# Mutational analysis of a nanobody against a bacterial N-acetyltransferase domain-containing protein

Target, a bacterial N-acetyltransferase domain-containing protein: MQIECCTEEHIEICASLLSQVYAEPEYGENWKDTDACSYLKRFYKIEPTGCFVAIKNKEIIGAIFSYSYPWQAETLIYIQELFVSVKYRNMGIAKSLLNSLGNGKTVRAWLVANDNTSASGFYKKMGFKKNSSYKLNSGQINT

Starting nanobody (the binder, numbered sequentially): EVQLVESGGGVVQPGGSLRLSCVASRIKEPLKYMAWYRQTPGNQRDWLATIWLDGKAFYADSVKGRFTVSRDNAKNTVYLQMNSLRPEDTALYYCRDPIDGYWGQGTLVTVSS

All structures and binding outcomes described here were computed, and none was measured.

## Y33I+P98R+I99D

Y33I+P98R+I99D was predicted to make the starting binder hold the target far less tightly. Originally, binder Tyr33 (CDR1) hydrogen-bonded to the target's Ile60 backbone. In CDR3, Pro98 lay against target Glu9 and Ile13, and Ile99 against target Ile55, Lys58 and Ile60. The variant could not be placed reliably, but removing the hydroxyl and introducing charges beside isoleucines were plausible costs.

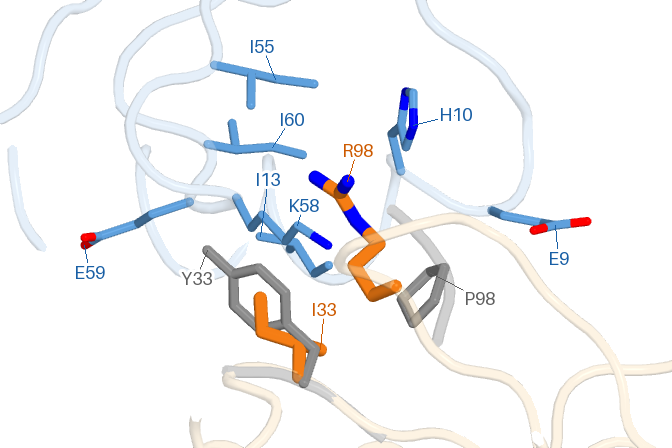
P98R and Y33I overlaid on the earlier pose near target Glu9, Ile13 and Ile60, with old side chains gray, new ones orange and target residues blue. Throughout, dashed lines are the polar contacts of just the one model drawn; only those that persist from model to model count as bonds in the text.

## D54N+I99L

D54N+I99L was judged strongly detrimental to modelled binding. Binder position 54 made no stable contact in either form. Binder Leu99 exchanged target Ile55 for Ile13 and Glu59, and the pose shifted. Binder Tyr33 lost its hydrogen bond and its contact with target Glu59, which may have outweighed new packing by binder Trp47 and Trp52.

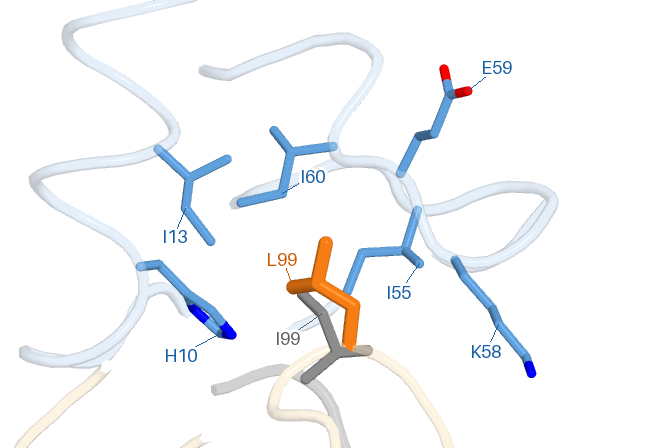
I99L beside target Ile13, Ile55, Lys58, Glu59 and Ile60.

## T50L+F58T

Predicted affinity rose with T50L+F58T, which became the current lead. In CDR2, Leu50 packed against target Glu12, which Thr50 had only grazed. Binder Thr58 gave up the packing of Phe58 against target Glu12, Asp33, Thr34 and Cys37. Better coverage of the helix by leucine may have compensated, although neither mutation was tested alone.

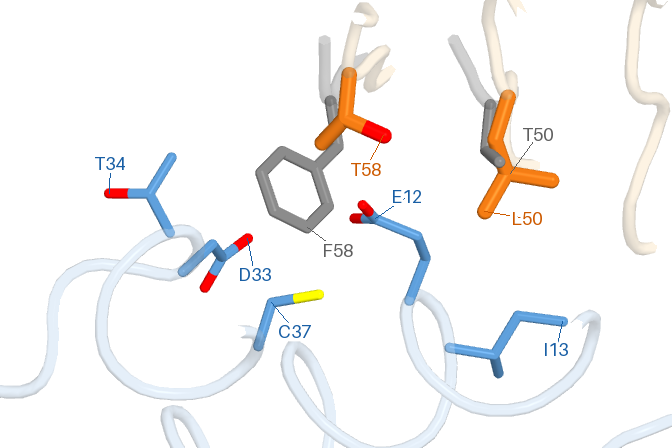
F58T and T50L beside target Glu12, Asp33, Thr34 and Cys37.

## T58L+I99L

The computed affinity of T58L+I99L exceeded that of the current lead, and both mutations were kept. Binder Leu58 reached target Asp33, while Leu99 retained the partners of Ile99, this time leaving Tyr33 undisturbed. Binder Leu50 and Pro98 gained contact with target Ile13. The added packing apparently offset two lost polar links, from binder Tyr37 to target Glu9 and from binder Asp100 to target Lys58.

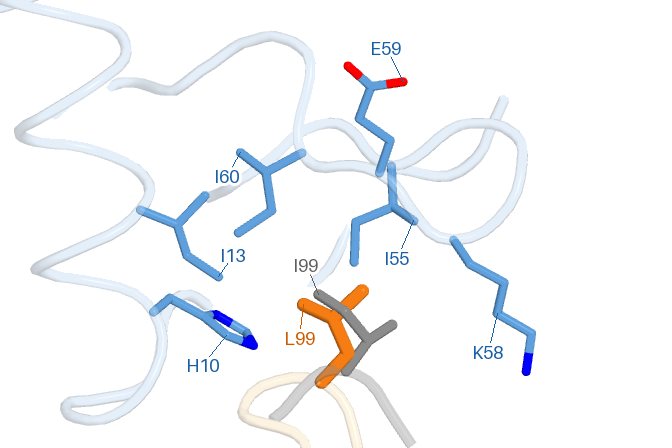
I99L beside target Ile55, Lys58 and Ile60.

## K32G+Y33V+L99F

K32G+Y33V+L99F was modelled as a severely impaired binder. Binder Lys32 had hydrogen-bonded to the backbone of target Asn57 and rested on target Lys58, whereas glycine did neither. Binder Val33 merely brushed target Ile13 and lacked the hydroxyl that had engaged Ile60. Binder Phe99 touched more of the target than leucine had, suggesting that extra packing could not replace the two backbone hydrogen bonds.

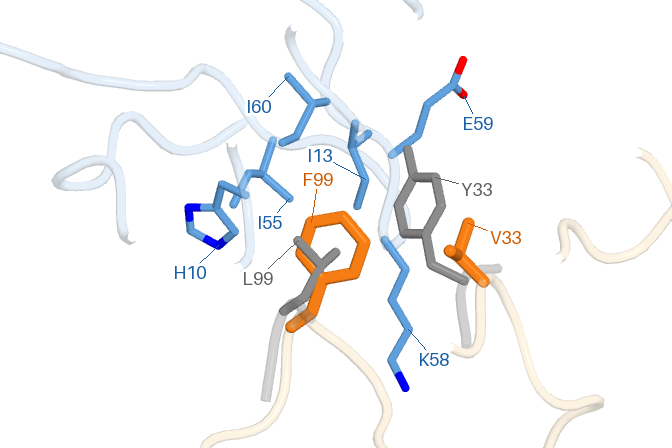
L99F and Y33V beside target His10, Ile13, Ile55 and Ile60.

## K32D+L99I

With K32D+L99I, the predicted interaction lost much of the current lead's strength. Binder Asp32, short and normally unable to donate a side-chain hydrogen bond, only skimmed target Asn57 and Lys58. Binder Ile99 lost target Ile55, although the salt bridge from binder Asp100 to target Lys58 returned. Because earlier leads had accommodated Ile99, K32D seemed the likelier cause, but it was not isolated.

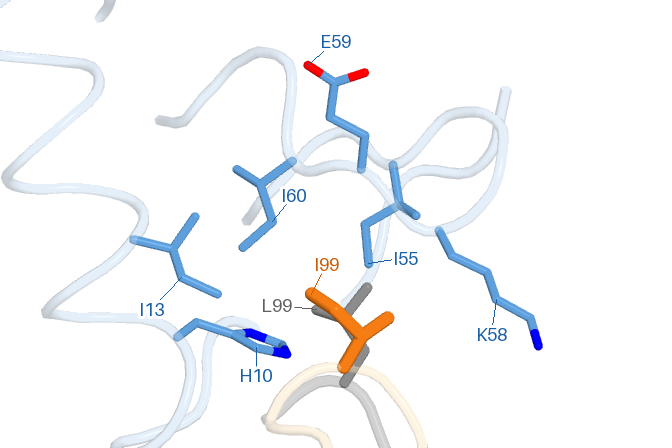
L99I beside target Ile55, Lys58 and Ile60.

## K32T+P98N

Put simply, K32T+P98N was expected to bind far less tightly than the current lead. No dependable pose emerged. Threonine was probably too short to reproduce the bond from binder Lys32 to target Asn57. Replacing binder Pro98 removed a ring that had rested on target Glu9 and Ile13 and may also have stiffened CDR3.

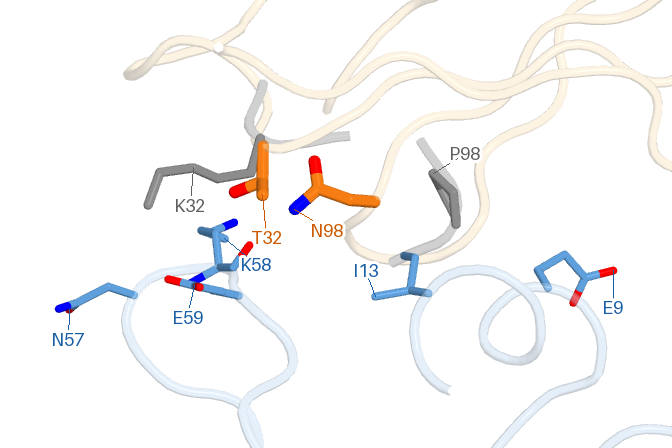
P98N and K32T overlaid on the earlier pose near target Glu9, Ile13, Asn57 and Lys58.

## Y33D+L58I

Y33D+L58I proved highly detrimental to predicted binding. In the current lead, binder Tyr33 covered target Ile13 and Glu59, and binder Leu58 met target Asp33. The variant's placement was uncertain, but aspartate would have removed the aromatic packing and set a negative charge near target Glu59. The effect of L58I could not be separated.

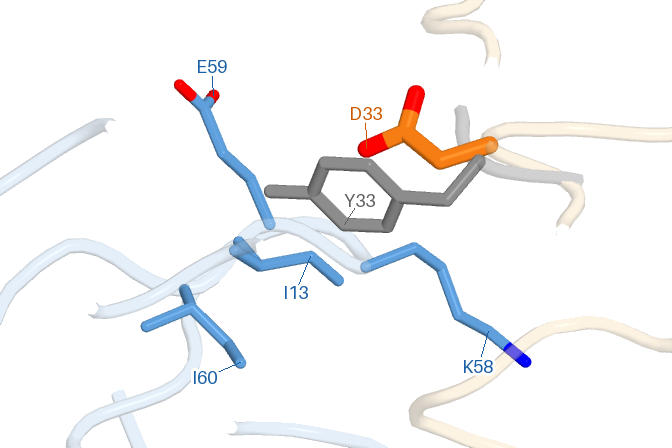
Y33D overlaid on the earlier pose near target Ile13, Glu59 and Ile60.

## L50T+W52L

Computed affinity fell below that of the current lead with L50T+W52L. Binder Leu50 had packed against target Glu12 and Ile13, and binder Trp52 against target Ser16. Their smaller replacements hardly reached this helix, and binder Lys32 lost its hydrogen bond. New contacts from binder Leu58 and Asp61 apparently did not make up for the missing bulk.

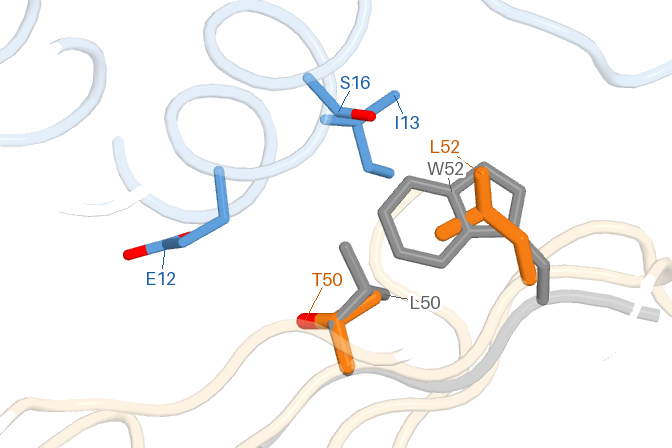
L50T and W52L beside target Glu12, Ile13 and Ser16.

## L50Y+K56R

The predicted affinity of L50Y+K56R trailed far behind that of the current lead. The nanobody adopted a different pose, in which its Tyr50 met target Pro48 and Thr49 instead of Glu12 and Ile13. Binder Arg56 hydrogen-bonded to the target's Cys6 backbone, whereas lysine had engaged target Ser16. The larger side chains may not have fitted the original site.

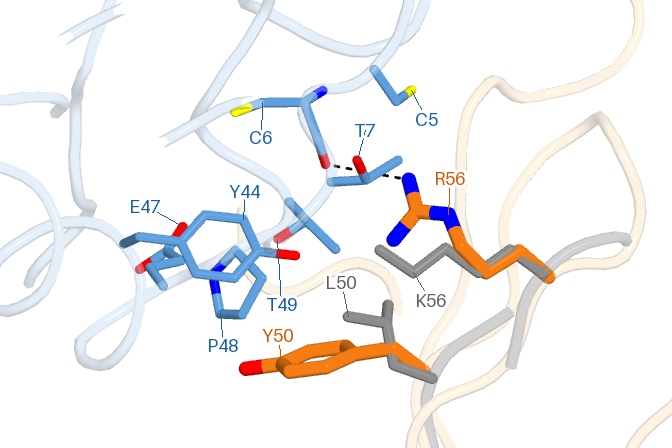
K56R and L50Y near target Cys6, Thr7, Pro48 and Thr49, with the old binder overlaid on the new pose.

## Y33T+L58F

Y33T+L58F was predicted to be a much poorer binder than the current lead. The pose again changed. Binder Thr33 hydrogen-bonded to target Asn103 instead of Ile60, and binder Phe58 lay on target Glu4 and Cys5 instead of Asp33. Since the starting pose had accommodated Phe58, loss of the tyrosine was the more plausible trigger.

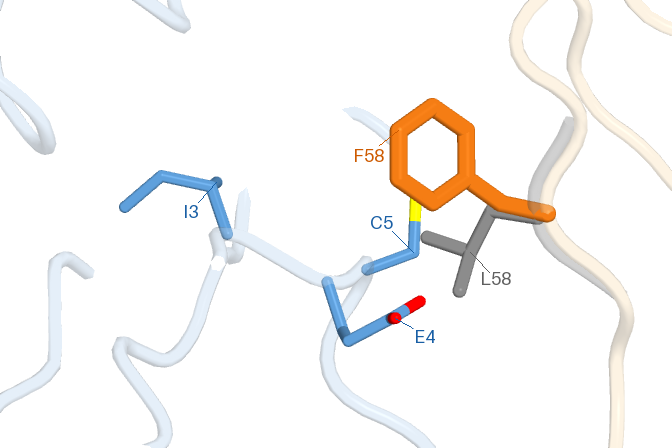
L58F near target Ile3, Glu4 and Cys5, with the old binder overlaid on the new pose.

## Y33F+L50N+L99R

With Y33F+L50N+L99R, the modelled interaction weakened greatly relative to the current lead. The complex could not be modelled with confidence. Binder Phe33 kept the ring but lacked the hydroxyl for the target's Ile60 backbone. Binder Asn50 and Arg99 introduced polar groups where leucines had covered target Ile13, Ile55 and Ile60. Any of these changes could have contributed.

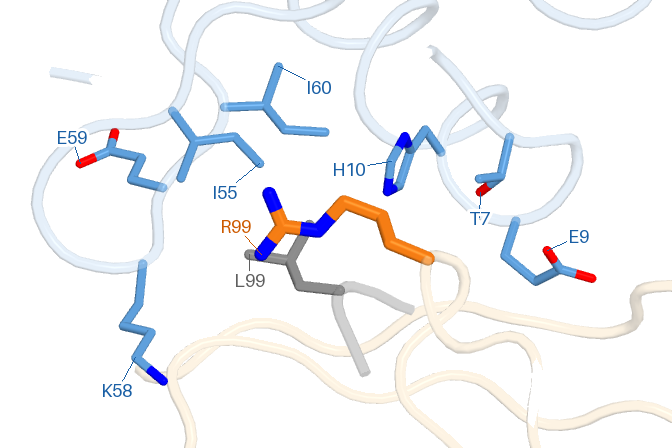
L99R overlaid on the earlier pose near target Ile55, Lys58 and Ile60.

## D54N+Y59H+R96K

D54N+Y59H+R96K was predicted to tighten binding and became the current lead. Binder Asn54 still had no stable contact, and binder His59, like tyrosine, only grazed target Thr34. Binder Lys96 kept arginine's packing against target Glu9 but lost the salt bridge, while binder Asp61 gained contact with target Thr34. These contacts did not readily explain the improvement. D54N and I99L, unfavorable together in the starting design, now coexisted in a lead, suggesting that their effects depended on context.

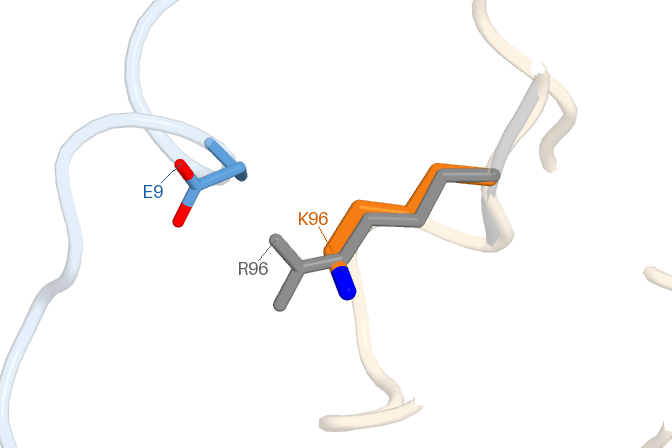
R96K beside target Glu9.

## K32D+K56G+L99I

K32D+K56G+L99I was rated very damaging to computed binding. No reliable pose was found. Glycine removed the side chain of binder Lys56, which had hydrogen-bonded to target Ser16 and formed a salt bridge with target Asp33. The other two mutations had already been strongly unfavorable as a pair, so the cost of K56G remained unresolved.

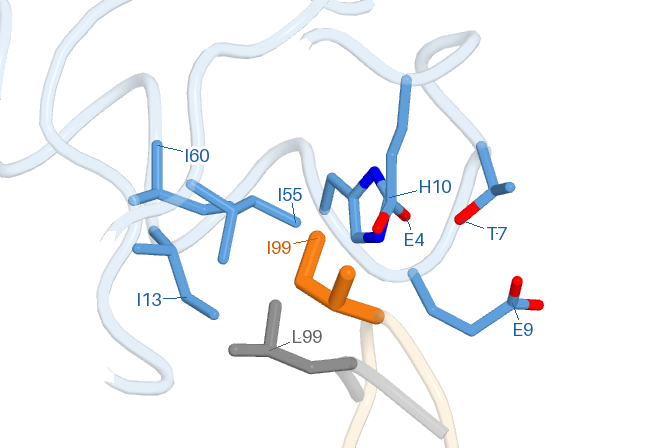
L99I overlaid on the earlier pose near target His10, Ile13, Ile55 and Ile60.

## Y33V+L99N

Predicted affinity dropped sharply from the current lead with Y33V+L99N. The binding geometry was uncertain. Binder Val33 could not supply tyrosine's hydrogen bond, and polar Asn99 was presumably a poor substitute for leucine against target Ile60 and the aliphatic stem of target Lys58.

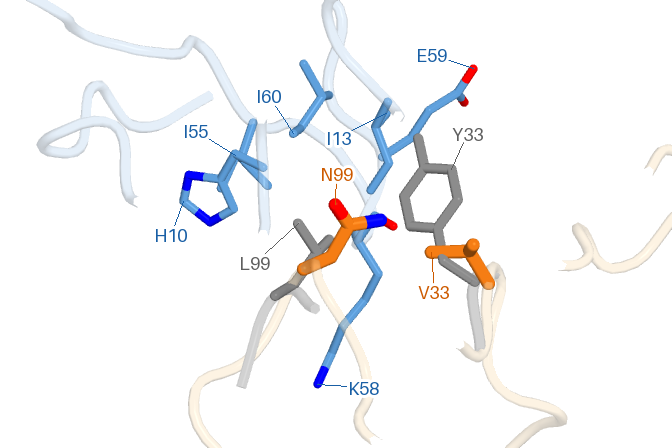
L99N and Y33V overlaid on the earlier pose near target Ile13, Lys58 and Ile60.

## Final design: T50L+D54N+F58L+Y59H+R96K+I99L

The best design accumulated T50L+F58T, T58L+I99L and D54N+Y59H+R96K. It had a confidently modelled interface and was predicted to bind far better than the starting nanobody.

Final sequence: EVQLVESGGGVVQPGGSLRLSCVASRIKEPLKYMAWYRQTPGNQRDWLALIWLNGKALHADSVKGRFTVSRDNAKNTVYLQMNSLRPEDTALYYCKDPLDGYWGQGTLVTVSS

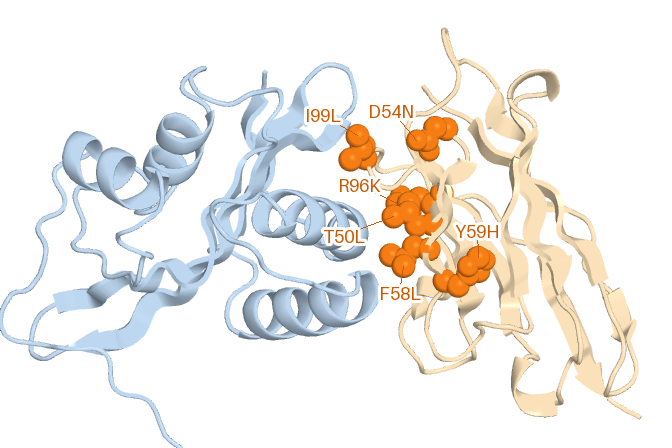
The final complex, with the target pale blue, the binder pale orange and side chains that differ from the start as orange spheres.

The predictions favored a binder that hydrogen-bonded to the target backbone at Asn57 and Ile60, using a long donor (Lys32) and an aromatic hydroxyl (Tyr33). They also favored nonpolar coverage of the target helix bearing Glu9, Glu12, Ile13 and Ser16 by binder Trp47, Leu50, Trp52 and Pro98. Leucine suited binder position 58, against target Asp33, and position 99, against target Lys58 and Ile60. Binder Lys56 and Lys96 supplied positive side chains beside target Asp33 and Glu9, respectively.

The predictions disfavored variants that replaced binder Lys32, Tyr33, Lys56 or Pro98, shrank positions 50 and 52, put tyrosine at 50, or made 99 polar or charged. Because every variant combined mutations, these preferences were inferences about individual positions. Additional contacts did not guarantee better predicted binding, and every improved variant preserved the hydrogen bond from binder Tyr33.